# Side-chain swaps in a nanobody against a Sporosarcina DUF2524 protein

Target, a DUF2524 family protein from an unclassified Sporosarcina: MIDRIPDELEITKQQLALCKQQDCLLEKIEMKLHAMKKIAQYAAEHELTLEERTRQNKELEEHQSIIRGLEQEYGELLKQRRNDFPLQ

Starting nanobody: QVQLQESGGGLVQAGGSLRLSCAASGSSGFFIRMGWYRQAPGKQRELVAHSFLFGSTNYADSVKGRFTISRDNAKNTVYLQMNSLKPEDTAVYYCNAQQYTRSMGRRDYWGQGTQVTVSS

Structure prediction before any mutation:
Amino acid sequence: MIDRIPDELEITKQQLALCKQQDCLLEKIEMKLHAMKKIAQYAAEHELTLEERTRQNKELEEHQSIIRGLEQEYGELLKQRRNDFPLQ
Amino acid sequence: QVQLQESGGGLVQAGGSLRLSCAASGSSGFFIRMGWYRQAPGKQRELVAHSFLFGSTNYADSVKGRFTISRDNAKNTVYLQMNSLKPEDTAVYYCNAQQYTRSMGRRDYWGQGTQVTVSS
Repeated sequence: MIDRIPDELEITKQQLALCKQQDCLLEKIEMKLHAMKKIAQYAAEHELTLEERTRQNKELEEHQSIIRGLEQEYGELLKQRRNDFPLQ
Repeated sequence: QVQLQESGGGLVQAGGSLRLSCAASGSSGFFIRMGWYRQAPGKQRELVAHSFLFGSTNYADSVKGRFTISRDNAKNTVYLQMNSLKPEDTAVYYCNAQQYTRSMGRRDYWGQGTQVTVSS
């Protein structure tokens, strides 16, 4: 019986696509965390005016908002995956 | 090296409560996701709950309304409050924490597990 081979191949393709989506979301989150780290590092190395601090806080809030959306999207993606934990 | 230490498991009567804790050590970075999986005898390991760095959570349908996940980012610690426990919740509960970097990609860390036994 080889009529199941197309079903197994299609399931494998779907699982691979979900893995690529997961990695893409994680990379986007990492990029935003890196940007936030650079903002924090600059603030630690310099005396900031009130205007500069206000601008940085708004930028940080924007990054956090984007990350929260990406986290929610990642969480929904995990519900579609067959297996989410790595082999030990 | 990152290590995850679970605590809080044990034996409890049906209807009771337990609170699991998992502290991560050995990393200066943030874990994007921390959470709990469980494995009952003869079954595959399954997701119980995840908590993300900025507050999003995800629960298995079988535990919604009974379990609550929370995390303390300053301590790199995740908690699972388990209420209204049922014998079907009997399993080894494993802590999971995830990091991602461009250089190393996804890294998942696992604890050794803590036994939860719910007697009828």

The site is mostly helical. It offers hydrophobic target residues such as Leu26, Ile29, Leu33, Tyr74 and Leu78, interspersed with acidic Asp23, Glu27, Glu30 and Glu71 and basic Lys37, Arg68 and Lys79. A loop from Arg81 to Pro86 completes it.

All structures and outcomes here are model predictions, and none comes from an experiment. Residues are numbered sequentially along each chain, without an antibody numbering scheme. Each round is compared with the working design, the best so far. At first this is the starting nanobody, which the model cannot place reliably on the target.

## Side chains across the CDR loops

Round 1 makes three swaps in the binder's CDR2: Phe52 to Tyr, Leu53 to Met and Phe54 to Leu. Next to the working design, this variant is predicted to bind worse. It adds a hydroxyl, straightens a branched chain and removes a ring all at once. Neither design has a dependable pose, and no single swap can be blamed.

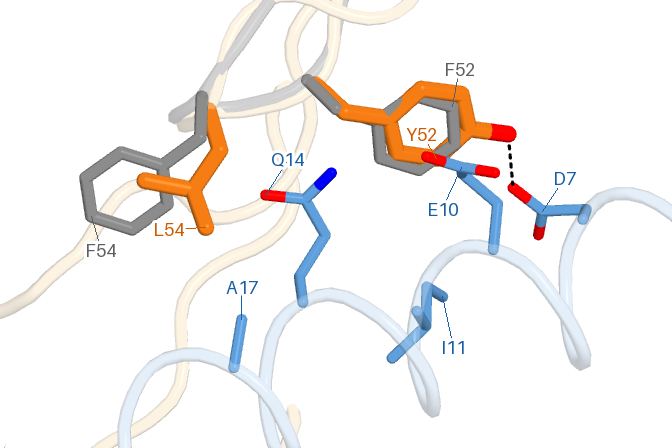
Phe54 to Leu and Phe52 to Tyr, with the old binder laid onto the new pose, showing old side chains in gray, new ones in orange and target residues, including Glu10, Ile11 and Gln14, in blue. Throughout, dashed lines are the polar contacts of just the one model drawn; a bond that most other predictions lack is treated as absent in the text.

Round 2 swaps Ile32 to Val in CDR1. Per the model, binding moves neither up nor down to any real extent, so Ile32 stays. Valine is one carbon shorter but still branches at the beta carbon, next to the backbone, which may be why it is tolerated. The placement remains uncertain.

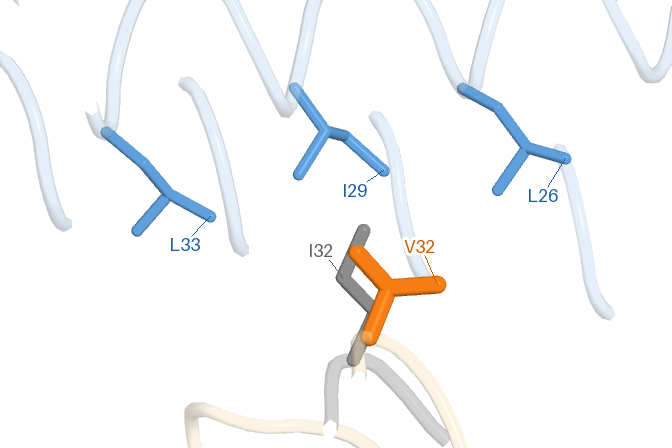
Ile32 to Val, with target Leu26, Ile29 and Leu33.

Round 3 changes Phe54 to Val in CDR2. What follows is weaker predicted binding. A broad aromatic ring gives way to a small beta-branched side chain, but there are no trustworthy contacts to explain the loss.

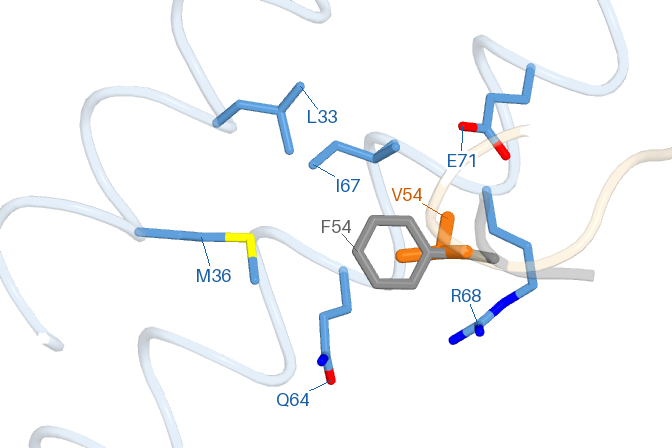
Phe54 to Val, with target Leu33, Met36, Gln64 and Ile67.

Round 4 tries Ile32 to Trp, and the variant is expected to bind less well than the working design. The bulky indole may be hard to accommodate in this part of CDR1, though with the pose unsettled that is only a guess.

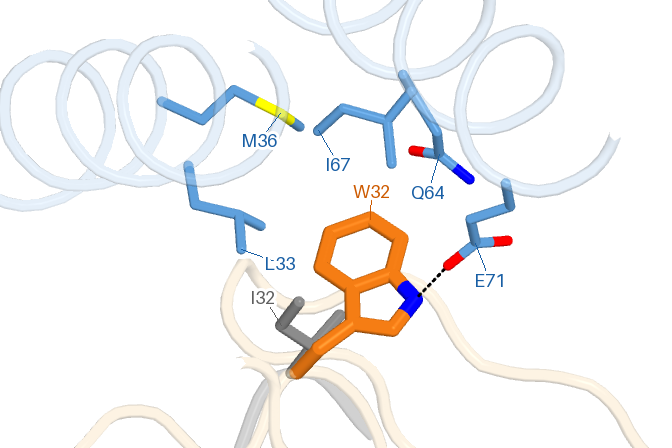
Ile32 to Trp, with the old binder laid onto the new pose beside target Leu33, Met36 and Ile67.

Round 5 swaps Arg106 to Ile in CDR3, and modelled binding moves downward. The loop loses a positive charge and a long hydrogen-bond donor. No reliable pose shows what either residue touches, and the starting nanobody remains the working design.

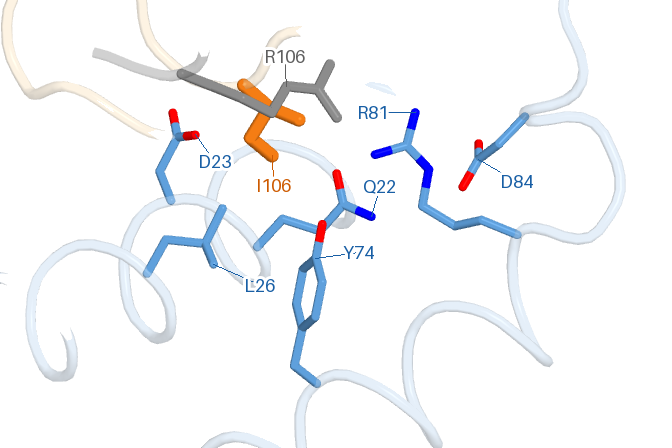
Arg106 to Ile, with target Gln22, Asp23, Leu26 and Tyr74.

Round 6 changes Ser56 to Thr in CDR2. The result is a gain in predicted binding, and Thr56 is carried forward. The binder now has a credible pose, in which Thr56 hydrogen-bonds to target Glu71 and rests against Glu71 and Gln72. Threonine keeps serine's hydroxyl and adds a methyl group, which may both supply packing surface and hold the hydroxyl in a useful orientation.

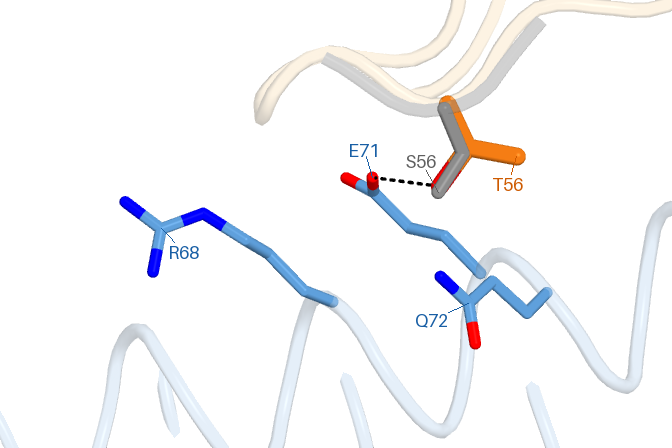
Ser56 to Thr, with target Arg68, Glu71 and Gln72.

## The surface around target Leu26

Round 7 swaps Ile32 to Leu. Beside the working design, the variant is predicted to bind worse. Ile32 lies against target Leu26 and Ile29, whereas the leucine version loses its well-defined placement. The two side chains are the same size, so shape probably matters. With valine tolerated and tryptophan unfavorable earlier, the position seems to prefer a compact, beta-branched residue.

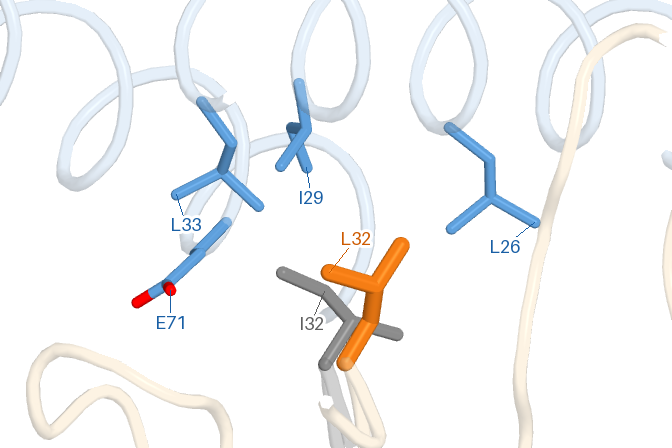
Ile32 to Leu, with target Leu26, Ile29 and Leu33.

Round 8 swaps Tyr100 to Asn in CDR3, and computed binding falls sharply. The tyrosine spreads across target Leu26, Glu27 and Glu30, and with asparagine the model no longer settles on a pose. A short polar amide probably cannot replace a ring that covers both a leucine and the carbon stems of the glutamates.

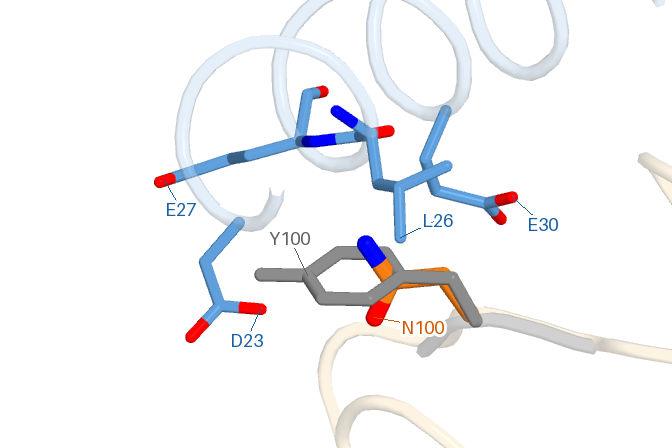
Tyr100 to Asn, with target Leu26, Glu27 and Glu30.

Round 9 changes Tyr100 to Phe. Predicted binding is impaired, though less than with asparagine. Phenylalanine keeps the ring that lay on target Leu26, Glu27 and Glu30, yet the pose again becomes uncertain. Both ring and hydroxyl therefore appear to count, although no modelled hydrogen bond explains the hydroxyl's part. Tyr100 stays.

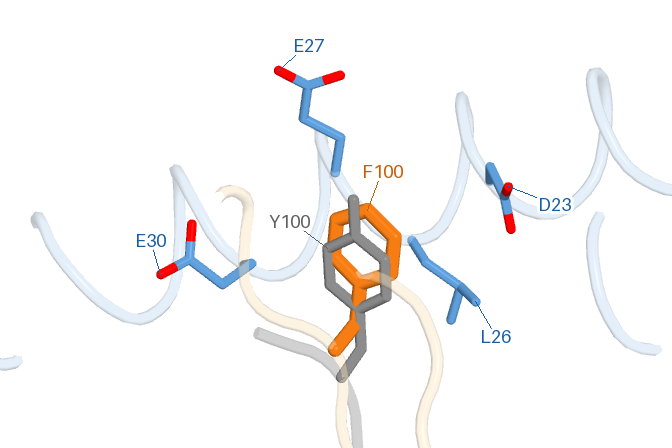
Tyr100 to Phe, with target Asp23, Leu26, Glu27 and Glu30.

## CDR1 and CDR2 along the target helices

Round 10 tries Phe52 to Tyr on its own. Relative to the working design, this variant is predicted to bind far worse. The CDR2 phenylalanine sits against target Glu71, Tyr74 and Gly75, while the tyrosine version cannot be placed with confidence. Glycine lets a ring come close to the helix backbone, so an added hydroxyl may find neither room nor a partner.

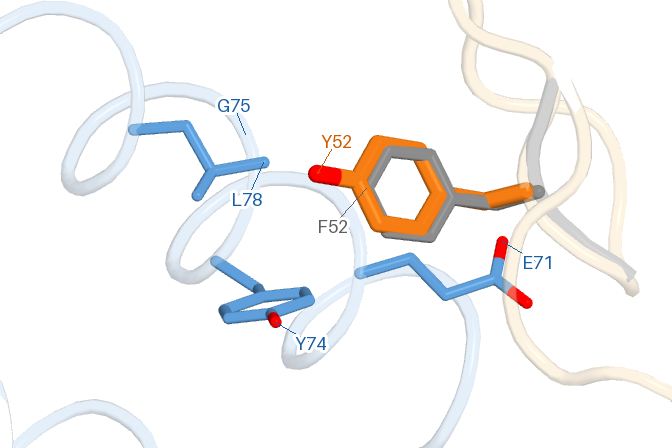
Phe52 to Tyr, with the variant laid onto the earlier design's pose beside target Glu71, Tyr74, Gly75 and Leu78.

Round 11 swaps Arg33 to His in CDR1. Per the model, binding moves upward, and His33 joins the working design. The arginine leans on target Leu78, whereas the histidine meets Tyr74. A compact, largely neutral ring may suit this hydrophobic patch better than a long cation.

Other contacts shift too. Binder Phe30 now reaches target Leu33, while binder Ile32 lets go of target Ile29 and binder Trp110 leaves target Gln88.

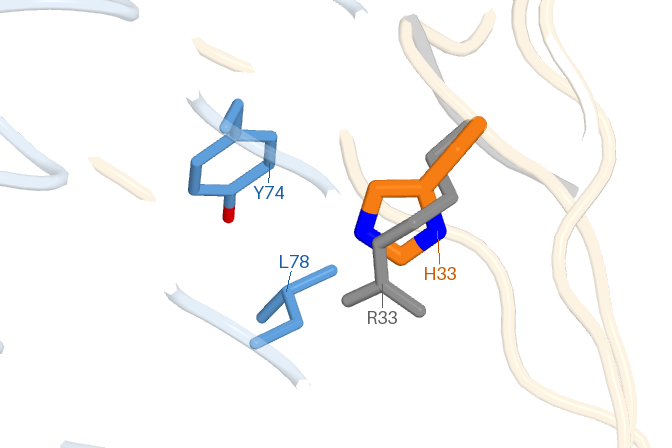
Arg33 to His, with target Tyr74 and Leu78.

Round 12 changes the binder by Phe30 to Glu, Ile32 to Leu and Phe52 to Met. What follows is a drop in predicted binding, and none is kept. In the working design, Phe30 touches target Leu33, Ile32 touches target Leu26, and Phe52 covers target Glu71, Tyr74 and Gly75. The variant has no dependable pose. Leu32 is a suspect, having been unfavorable alone, but this round does not separate the three.

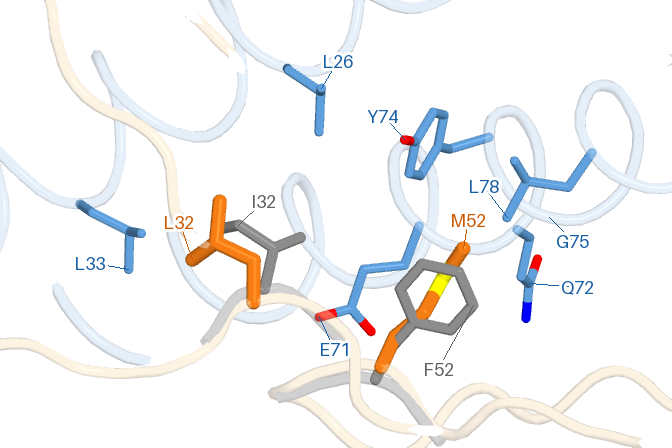
Phe52 to Met and Ile32 to Leu, with the variant laid onto the earlier design's pose beside target Leu26, Leu33, Glu71 and Tyr74.

Round 13 combines Phe30 to Glu, Phe52 to Met and Asn58 to Asp. This variant is expected to bind better than the working design, and all three swaps are carried forward. Binder Glu30 trades the ring's contact with target Leu33 for a salt bridge to Lys37. In CDR2, Asp58 forms a salt bridge with target Lys79, where asparagine offered a hydrogen bond and packing. The flexible Met52 still lies on target Glu71 and Tyr74 but no longer on Gly75.

Elsewhere, binder Ile32 regains target Ile29, framework Leu47 meets target Leu78, and the backbone of Thr56 hydrogen-bonds to target Glu71. Binder Arg106 loses its hydrogen bond to target Gln22. Pairing acids with the two lysines plausibly drives the gain, but no swap earns individual credit.

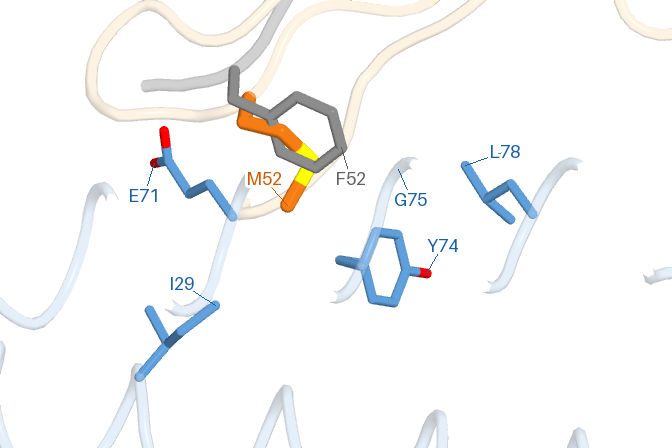
Phe52 to Met, with target Glu71, Tyr74, Gly75 and Leu78.

## CDR3 near target Asp23 and CDR2 near target Glu71

Round 14 swaps Arg106 to Lys, and modelled binding declines. Both side chains form a salt bridge with target Asp23, touch Leu26 and sit near the like-charged Arg81. Lysine also packs against Asp23, so the contacts do not explain the loss. Since isoleucine also fared worse, arginine's flat guanidinium group may offer something beyond charge.

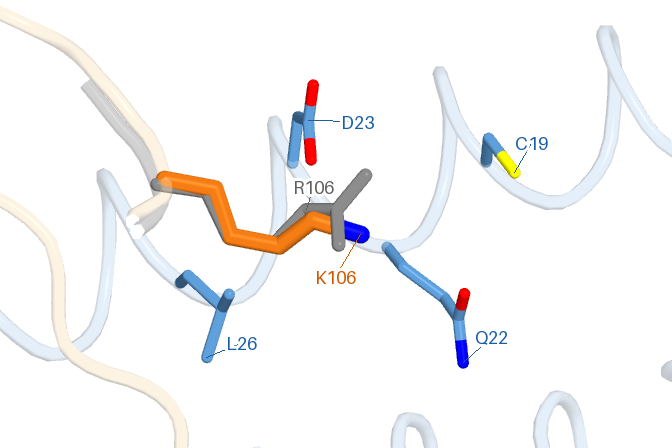
Arg106 to Lys, with target Gln22, Asp23 and Leu26.

Round 15 changes Phe54 to Ile, and predicted binding suffers. The phenylalanine contacts target Leu33, Met36, Gln64 and Ile67, and its backbone hydrogen-bonds to Arg68 and Glu71. Isoleucine touches only Ile67 and Glu71, keeping the backbone bond to the latter, and binder Thr56 loses contact with target Gln72. Reduced packing could be responsible, as could the beta branch that isoleucine shares with the valine of round 3.

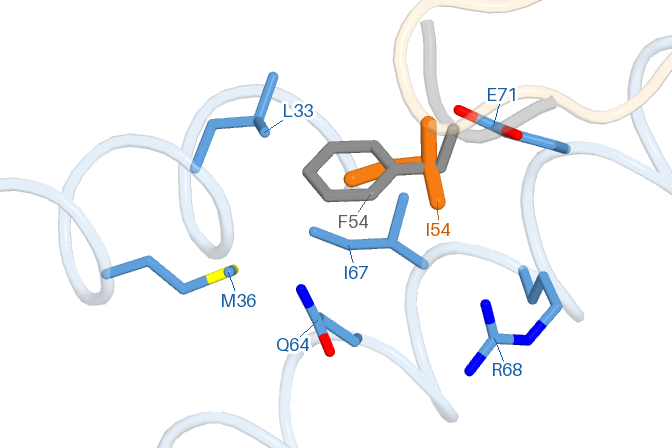
Phe54 to Ile, with target Leu33, Met36, Ile67, Arg68 and Glu71.

Round 16 swaps Gln98 to Val in CDR3. Next to the working design, the variant binds better in the model, and Val98 is kept. Glutamine hydrogen-bonds to target Tyr74, whereas valine settles against Leu26. Binder Arg106 now makes hydrogen bonds to target Tyr74 and Gln22. The smaller, nonpolar residue seems to suit the leucine while leaving the arginine room to take over the polar role.

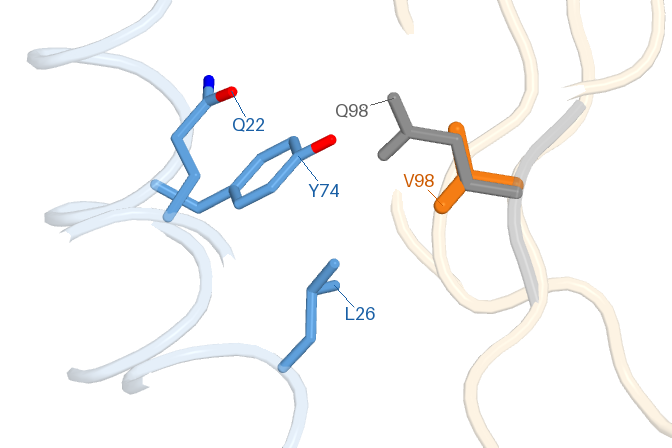
Gln98 to Val, with target Gln22, Leu26 and Tyr74.

Round 17 swaps Leu53 to Gln in CDR2. Computed binding moves downward. The backbone hydrogen bond to target Glu71 survives, but the side-chain contact with target Leu33 disappears. Binder Glu30 also loses its salt bridge to target Lys37, and binder Val98 parts from target Leu26. A polar amide is probably a poor match for Leu33, and the wider losses suggest that Leu53 helps seat the other loops.

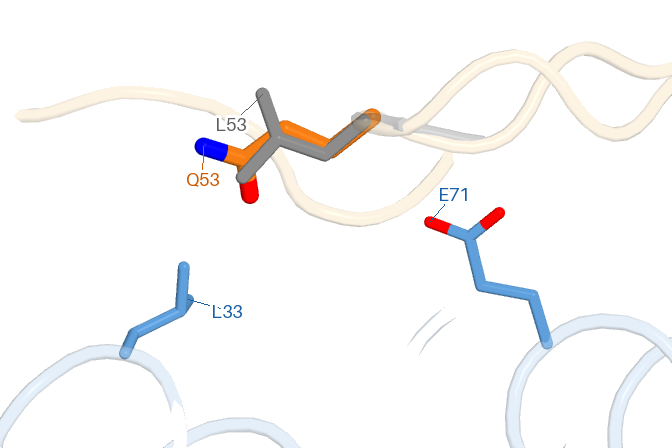
Leu53 to Gln, with target Leu33 and Glu71.

Round 18 changes Phe54 to Gly. There is essentially no net effect on predicted binding, and Phe54 stays. Glycine gives up the packing with target Leu33, Met36, Gln64 and Ile67 but keeps the backbone bond to Glu71. Binder Leu53 loses its own bond to that glutamate, and binder Thr56 and Val98 lose target Gln72 and Leu26, respectively. Binder His33 gains target Leu78, while binder Asp58 comes near the like charge of target Glu76.

These contacts do not explain the even result. It does suggest that valine and isoleucine fare worse at position 54 because beta branching constrains the loop, more than because the ring is missing.

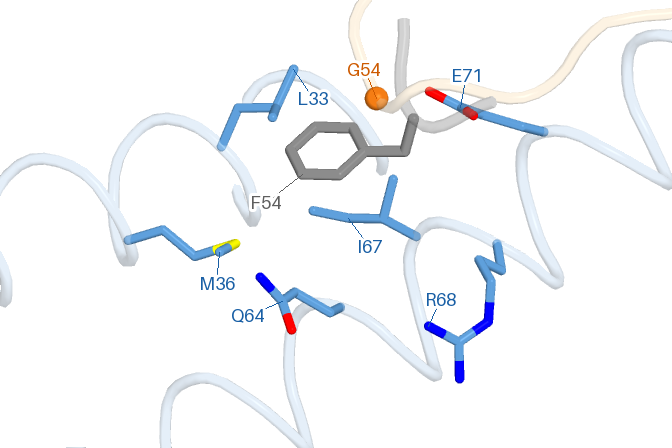
Phe54 to Gly, with target Leu33, Met36, Gln64, Ile67 and Glu71.

## The whole interface

The best design overall is the one from round 16: QVQLQESGGGLVQAGGSLRLSCAASGSSGEFIHMGWYRQAPGKQRELVAHSMLFGTTDYADSVKGRFTISRDNAKNTVYLQMNSLKPEDTAVYYCNAVQYTRSMGRRDYWGQGTQVTVSS

It carries Phe30 to Glu, Arg33 to His, Phe52 to Met, Ser56 to Thr, Asn58 to Asp and Gln98 to Val. It is predicted to bind far better than the starting nanobody, with moderate confidence in the modelled interface.

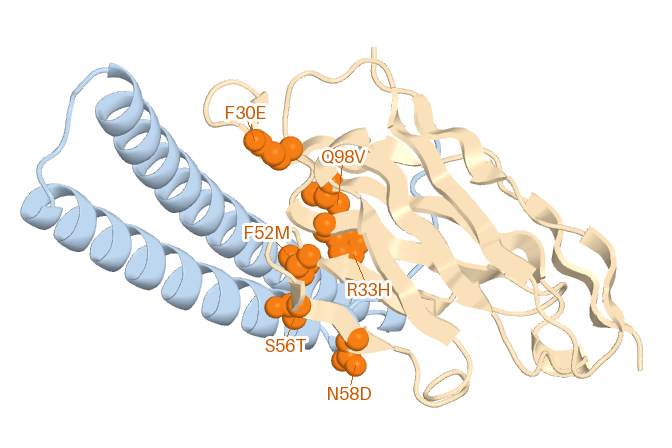
The whole final complex, with the target in pale blue, the binder in pale orange and side chains that differ from the start as orange spheres.

The predictions favor a binder that surrounds target Leu26 with a beta-branched residue at 32, a small hydrophobic one at 98, tyrosine at 100 and arginine at 106, the last also pairing with target Asp23. Around target Glu71 and Tyr74, they favor Thr56, His33 and hydrogen bonds from the CDR2 backbone, with nonpolar Leu53 reaching target Leu33. Acids at binder positions 30 and 58, facing target Lys37 and Lys79, are favored as a set with Met52. Binder Leu47 and His50 on target Leu78, and binder Tyr37 and Arg45 on target Asn83, complete the interface but are untested.

The predictions argue against tyrosine at binder position 52 and asparagine at 100 most strongly. They also disfavor leucine or tryptophan at 32, glutamine at 53 and beta-branched residues at 54, where phenylalanine and glycine do about equally well. Even conservative swaps, such as Tyr100 to Phe and Arg106 to Lys, cost predicted binding against this target.